The target is an antibiotic biosynthesis monooxygenase from Alphaproteobacteria. The site is a helical stretch of its surface, together with a short loop and the strand that follows, and the binder is a nanobody, numbered sequentially along its chain. All structures and binding outcomes here come from computation, not from measurement.

Target sequence: MSGFVIIVDFRLKEGALAAFRPMIDANATASVRDEPGCRRFDVVEPEEEPGRILIYEIYDDAAAFEYHCRTPHFLNFDAQSAPLLNEKKIIRAALVCEGSS

Starting nanobody: QVQLVESGGGLVQAGGSLRLSCTASGRTLSDFNVAWFRQAPGKEREFLATVYAENGIKYYMDSVKGRFTISRDKGKNTVYLQMDSLKPEDTAVYYCTARRSIFSVTLYWGQGTQVTVSS

Computed backbone of the complex, before any changes:
Amino acid sequence: MSGFVIIVDFRLKEGALAAFRPMIDANATASVRDEPGCRRFDVVEPEEEPGRILIYEIYDDAAAFEYHCRTPHFLNFDAQSAPLLNEKKIIRAALVCEGSS
Amino acid sequence: QVQLVESGGGLVQAGGSLRLSCTASGRTLSDFNVAWFRQAPGKEREFLATVYAENGIKYYMDSVKGRFTISRDKGKNTVYLQMDSLKPEDTAVYYCTARRSIFSVTLYWGQGTQVTVSS
Repeated sequence: MSGFVIIVDFRLKEGALAAFRPMIDANATASVRDEPGCRRFDVVEPEEEPGRILIYEIYDDAAAFEYHCRTPHFLNFDAQSAPLLNEKKIIRAALVCEGSS
Repeated sequence: QVQLVESGGGLVQAGGSLRLSCTASGRTLSDFNVAWFRQAPGKEREFLATVYAENGIKYYMDSVKGRFTISRDKGKNTVYLQMDSLKPEDTAVYYCTARRSIFSVTLYWGQGTQVTVSS
């Protein structure tokens, strides 16, 4: 039951956080709600790093991530947020261990 | 470096149509994700429509869906925005943008073309 992990590191233009958060939060909510292959989509604000947003995403496999990139909610986010970014770094990874209770 | 030029703007009566063109120099536009934005006086810039290079997917904001059509002519290195059923609230400066991929942060902007819709 391996998973496919996407980690995204956004660095936003000065003053862009207030506009960016509703966009990414909507994408996160819709991804988990509407995509059968999206297991997790977390929006994370690092402490004491204003204008930086980290995303932790888990998909069933790479094809599920490719499907995500074609969804209306992703396309809406991607197109609207593009002018707000200074940097976007993406890590693709295998989920090798998921801690359980 | 990509230099973008919009054309096709002008004055049109409500209910009319215009076709905007976005052309590029320096690199082929067919390799880029292209999007149209607009900005009305005193308002924030607004995303309208996009076409993705890799898969040809098109996406439209609800405010223009069904009235605007984005398309690509690879032979002419041009992206079009066909605007039908124009309304006075569509009056704005229209910008095309180009981006190499969804992973790129470099966003190229054209100079803009004015569209004015009279009632």

In the starting model, the nanobody's CDR2 lies along the target's R70, P72, L75, N76 and D78. CDR3 runs from the target's F74 and D78 across to K88 and I90, while framework residues cover its A79, Q80 and P83. Every substitution below is in the nanobody, and each candidate is built on, and compared with, the best design so far.

What do two conservative substitutions, I57L and R99K, do together? I57 in CDR2 rests against the target's R70, and R99 in CDR3 forms a salt bridge with its D78. The candidate is expected to be a weaker binder. L57 touches both R70 and L75, and K99 keeps the bridge, so the contacts offer no clear explanation.

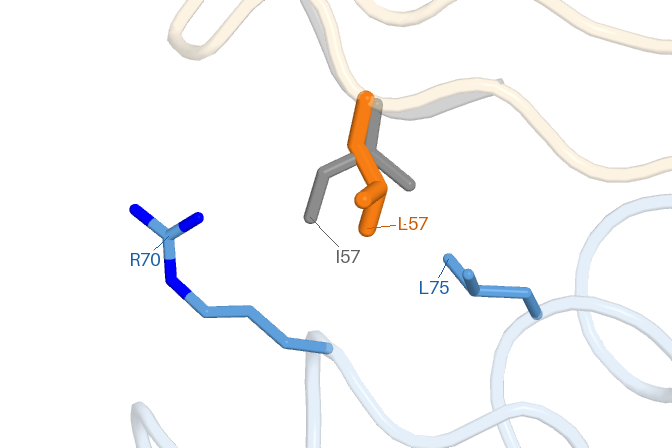
Close-up of I57L near the target's R70 and L75, with the old side chain gray, the new one orange and target residues blue. These views use one predicted model apiece and draw its polar contacts as dashes; some don't hold up in repeat predictions, and the text doesn't count them.

Can methionine stand in for tyrosine in Y59M? Y59 in CDR2 lies across the target's P72, L75 and N76. The substitution is expected to reduce affinity. M59 reaches only L75, and although the binder's Y52 gains a hydrogen bond to the L75 backbone, a thin, flexible chain probably cannot replace the ring's broad coverage.

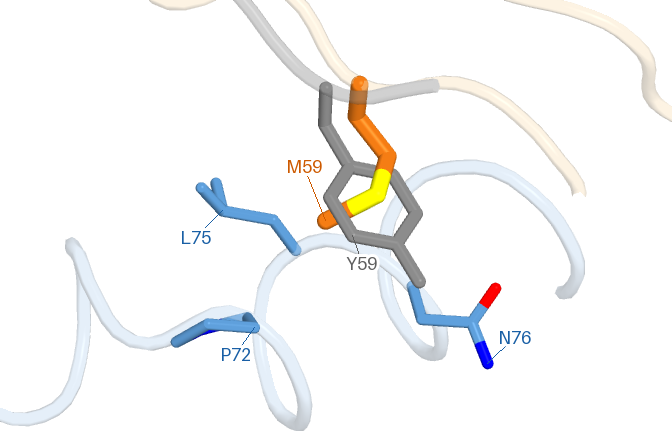
Y59M beside the target's P72, L75 and N76.

What about an aromatic ring at position 57, with I57F? Here again the isoleucine leans on the target's R70. A much weaker binder is expected. F57 meets L75 instead of R70, suggesting that the rigid ring fits poorly in the space isoleucine occupies.

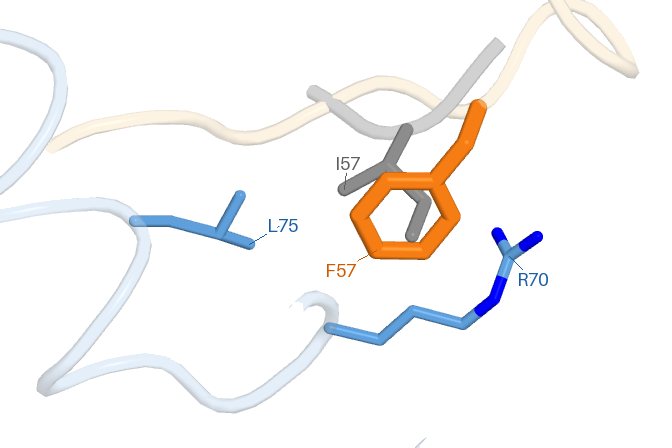
I57F with the target's R70 and L75.

How does the design respond to N33I and S101G? Neither N33 in CDR1 nor S101 in CDR3 has a steady contact with the target. The pair is expected to enhance affinity, and both substitutions join the best design so far. The new residues make no steady contact either. An effect on loop shape is possible, but the contacts do not explain the gain, and neither substitution can be credited alone.

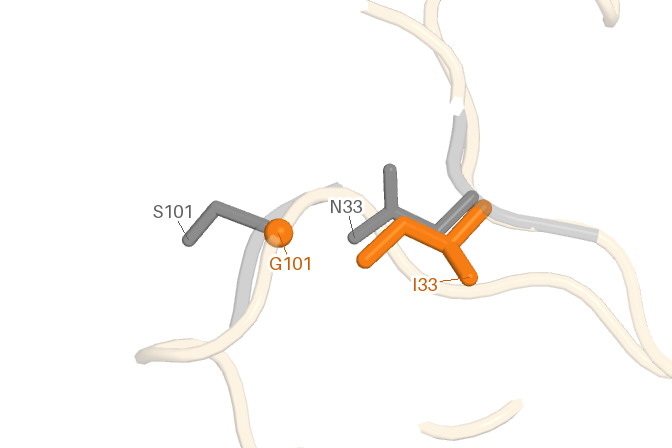
N33I and S101G, with no target residue close enough to be drawn.

What happens when Y59W is paired with R99S? Y59 covers the target's P72, L75 and N76, while R99 bridges to D78 and now also touches A82. This candidate is expected to be a far weaker binder. It has no reliably predicted binding position, so its contacts cannot be read. Serine gives up the positive charge and tryptophan adds bulk, and either could be responsible.

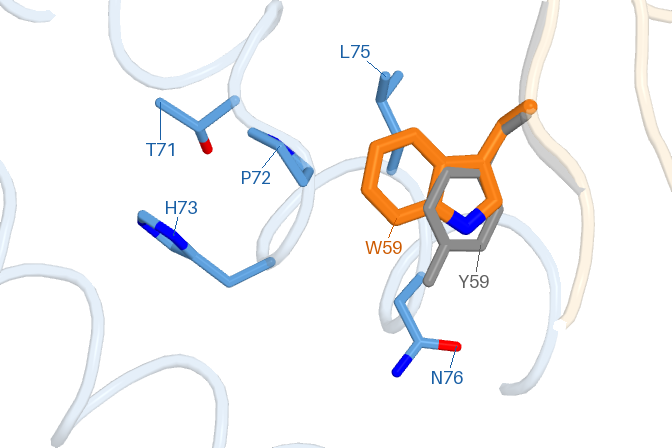
Y59W laid onto the earlier design's pose, near the target's T71, P72, H73, L75 and N76.

How does position 57 take a charge, as in I57R? In the current design, I57 touches the target's R70 and L75. The substitution is expected to reduce affinity sharply. R57 keeps both contacts but brings its positive charge close to that of R70, making repulsion a likely cause. The binder's Y52 also stops packing against D78.

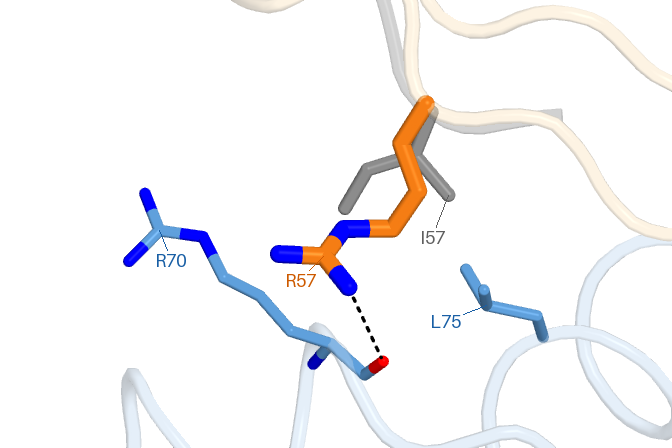
I57R next to the target's R70 and L75.

What if two side chains shrink, through I57V and F103G? I57 sits against the target's R70 and L75, and F103 in CDR3 against its F65, K88 and I90. Predicted affinity stays about level, and neither substitution is kept. V57 preserves the isoleucine's contacts, whereas G103 only grazes K88 and I90. Meanwhile, the binder's T50 picks up A79 and its R99 hydrogen-bonds to the D78 backbone. The ring may be dispensable, or these gains may offset its loss.

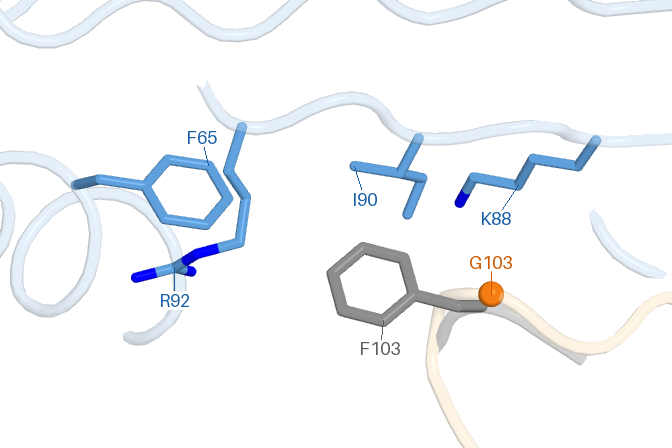
F103G with the target's F65, K88, I90 and R92.

What comes of trading tyrosine for arginine in Y52R? Y52 in CDR2 packs against the target's L75 and D78 and hydrogen-bonds to D78. The candidate is expected to be a stronger binder and becomes the best design so far. R52 keeps the L75 contact, forms a salt bridge with D78 and hydrogen-bonds to the backbone of C69. Elsewhere in the binder, T50 gains A79 and R99 bonds to the D78 backbone, while M61 loses Q80. Arginine probably suits this spot because its long chain can pack while its charged tip serves both an acid and a backbone carbonyl.

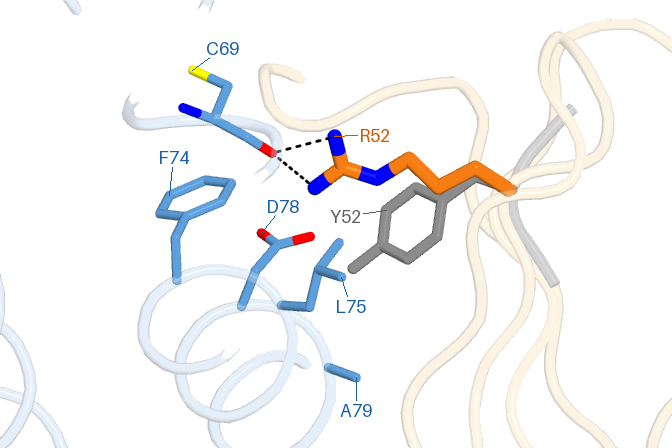
Y52R among the target's C69, F74, L75, D78 and A79.

How do D31T and R99K fare in this setting? D31 in CDR1 has no steady target contact. R99 engages the target's D78 through both a salt bridge and a backbone hydrogen bond, and touches A82. Little change in affinity is expected, so the pair is left behind. T31 also stays clear of the target, and K99 retains the bridge and the A82 contact without the backbone bond, which suggests that charge is the more important feature.

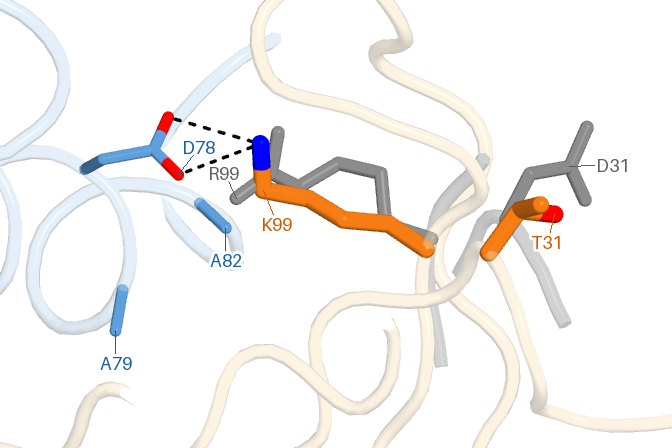
R99K and D31T, with the target's D78, A79 and A82.

And if R99K comes with E54K? E54 in CDR2 makes no steady contact, while R99 holds the target's D78 and A82 as before. The candidate is expected to bind about as well as the best design so far, which stays in place. K54 finds no lasting partner, perhaps explaining why the charge reversal goes unnoticed. K99 again keeps the bridge and drops the backbone bond, and the binder's F47 adds a contact with N76.

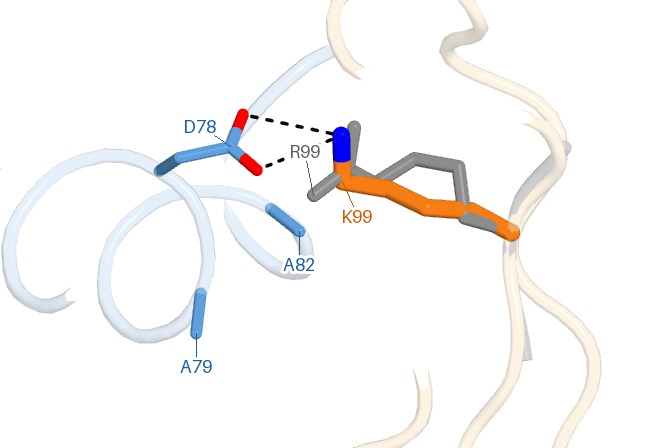
R99K near the target's D78, A79 and A82.

What does K58T do alone? K58 in CDR2 only brushes the target's L75. Expected affinity is essentially unchanged, and the substitution is not adopted. T58 has the same marginal contact, consistent with a side chain that contributes little directly.

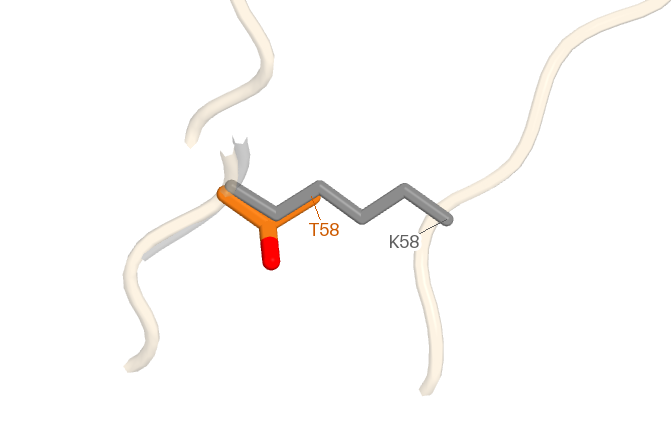
K58T, with no target residue near enough to appear.

What happens when K58T and R99K are combined? K58 skims the target's L75, and R99 has its salt bridge and backbone bond to D78, along with its A82 contact. Together they are expected to reduce affinity. T58 still skims L75, K99 loses only the backbone bond, and the binder's F103 gains R92. Since both substitutions have appeared in neutral candidates, these contacts leave the decline unexplained.

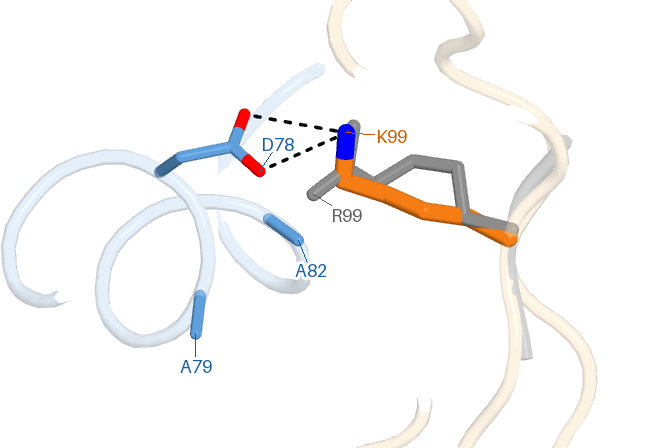
R99K facing the target's D78, A79 and A82.

How does the interface take the larger rings of I57W and L107F? I57 contacts the target's R70 and L75, and L107 in CDR3 rests on its A82 and P83. A large drop in affinity is expected. The prediction settles on no trustworthy arrangement of the two proteins. Crowding at position 57 would agree with the I57F result, but the part played by L107F cannot be separated out.

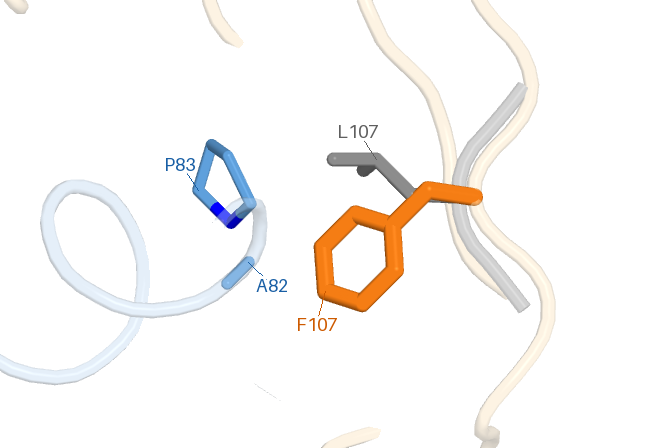
L107F placed on the earlier design's pose, beside the target's A82 and P83.

What do I57L and R99K do in a design that carries N33I, Y52R and S101G? I57 touches the target's R70 and L75, while R99 bonds to D78 and touches A82. This time the pair is expected to enhance affinity, and both enter the best design so far. L57 contacts only R70, and K99 keeps the salt bridge and A82 but not the backbone bond. Nothing in those contacts explains the gain. The same pair was unfavorable in the starting design, so its value appears to depend on the surrounding residues, possibly including R52, which also pairs with D78.

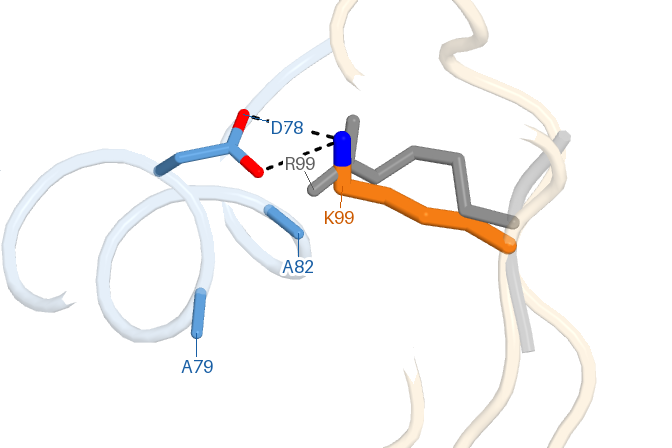
R99K alongside the target's D78, A79 and A82.

What is the effect of swapping a ring for a branched chain in F103L? F103 now lies against the target's I90 and R92. The candidate is expected to be neither stronger nor weaker, and phenylalanine stays. L103 keeps I90 and lets go of R92, while the binder's V105 gains N86. Taken with the earlier glycine candidate, this suggests a tolerant position.

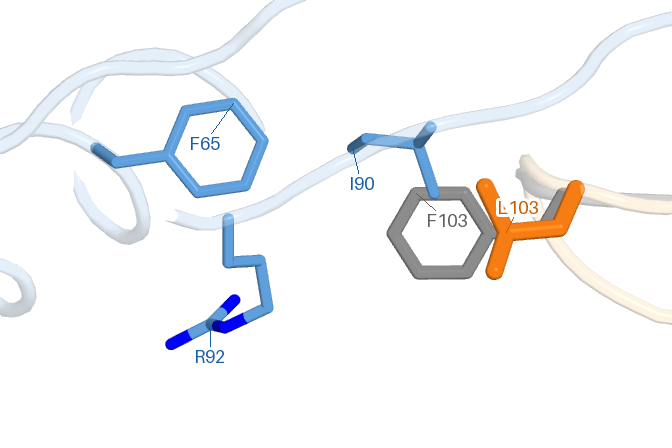
F103L with the target's F65, I90 and R92.

How does Y59M behave alongside a return to arginine, K99R? Y59 spans the target's P72, L75 and N76, and K99 bridges to D78 and touches A82. The result is expected to be a weaker binder. R99 recovers the backbone hydrogen bond, while M59 reaches L75 and N76 but misses P72. Both methionine candidates lose that proline contact, making it a plausible cause, although K99R may contribute here.

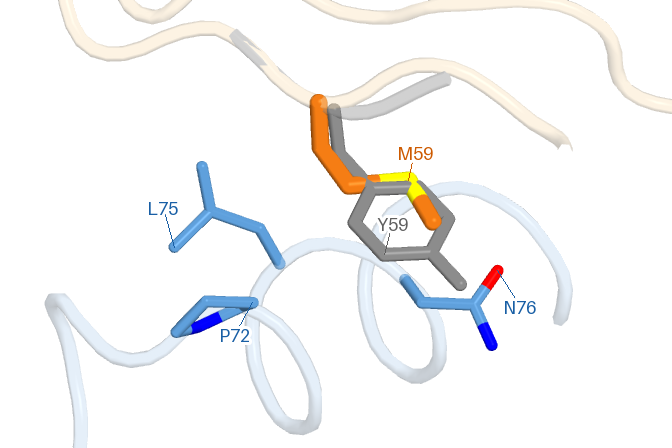
Y59M against the target's P72, L75 and N76.

What does extra volume in CDR1 bring, with A35F? A35 makes only slight contact with the target's A79. The substitution is expected to reduce affinity. F35 does pack against A79, and the binder's L57 and V105 gain L75 and N86, respectively. However, T50 loses A79, and R52 loses its packing against F74 and L75. The ring seems to win its contact by unsettling its neighbors.

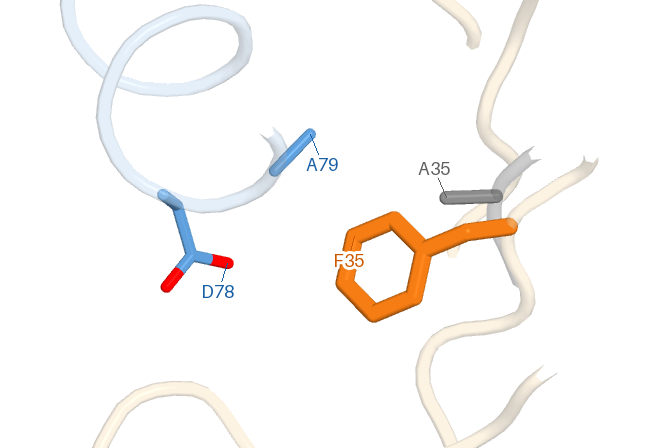
A35F near the target's D78 and A79.

What about leucine at two sites, A35L and I102L? A35 grazes the target's A79, while I102 in CDR3 nestles against C69, F74 and D78 and makes a backbone hydrogen bond to K88. A weaker binder is expected. L102 keeps these contacts except for D78, and L35 packs against A79. Despite added contacts from the binder's L57, F103 and V105, its T50 and R52 suffer the same losses as with A35F. That repetition points to crowding at position 35, though I102L may share the cost.

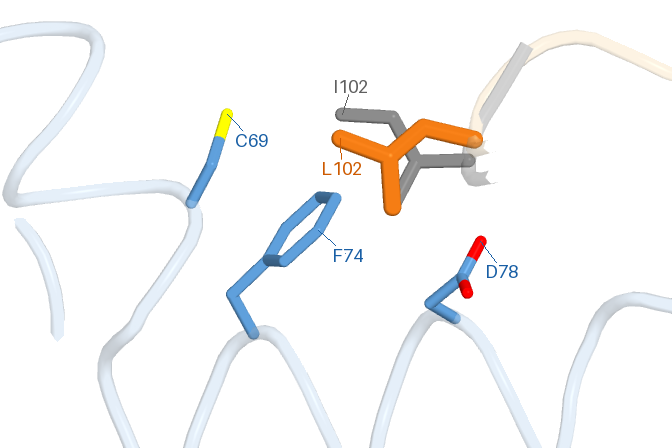
I102L with the target's C69, F74 and D78.

The best design overall carries N33I, Y52R, I57L, R99K and S101G. It is expected to be a much stronger binder than the starting nanobody, and its interface is predicted with confidence.

Final nanobody: QVQLVESGGGLVQAGGSLRLSCTASGRTLSDFIVAWFRQAPGKEREFLATVRAENGLKYYMDSVKGRFTISRDKGKNTVYLQMDSLKPEDTAVYYCTAKRGIFSVTLYWGQGTQVTVSS

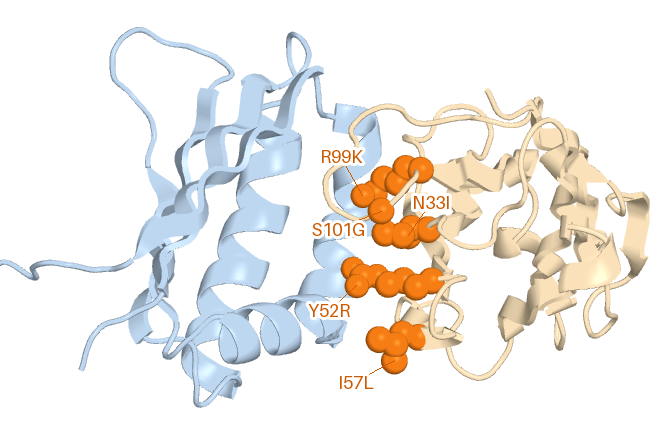
The whole final complex, with the target pale blue, the binder pale orange and side chains that differ from the start as orange spheres.

For this target, the predictions favor positive charge around its D78. Arginine at binder position 52 supplies that charge while also reaching the C69 backbone and packing against F74 and L75. Lysine or arginine at binder position 99 adds another salt bridge, with the better choice depending on context. Tyrosine is favored at 59, spread over the target's P72, L75 and N76, and a modest aliphatic side chain at 57, beside its R70.

The rest of the modelled interface relies largely on packing. The binder's I102 sits against C69, F74 and D78 and anchors its backbone to K88, while V105 follows the target's L85, E87 and K88. Binder residues F37, L107 and W109 surround the target's P83, and F47 and T50 cover its A79. Most of these were never varied, so their ideal side chains remain open, while position 103 appears forgiving.

The predictions argue against a ring or a positive charge at binder position 57, methionine at 59, and bulk in place of the small alanine at 35. They also favor judging substitutions in their intended setting, since the same pair can lower expected affinity in one design and raise it in another.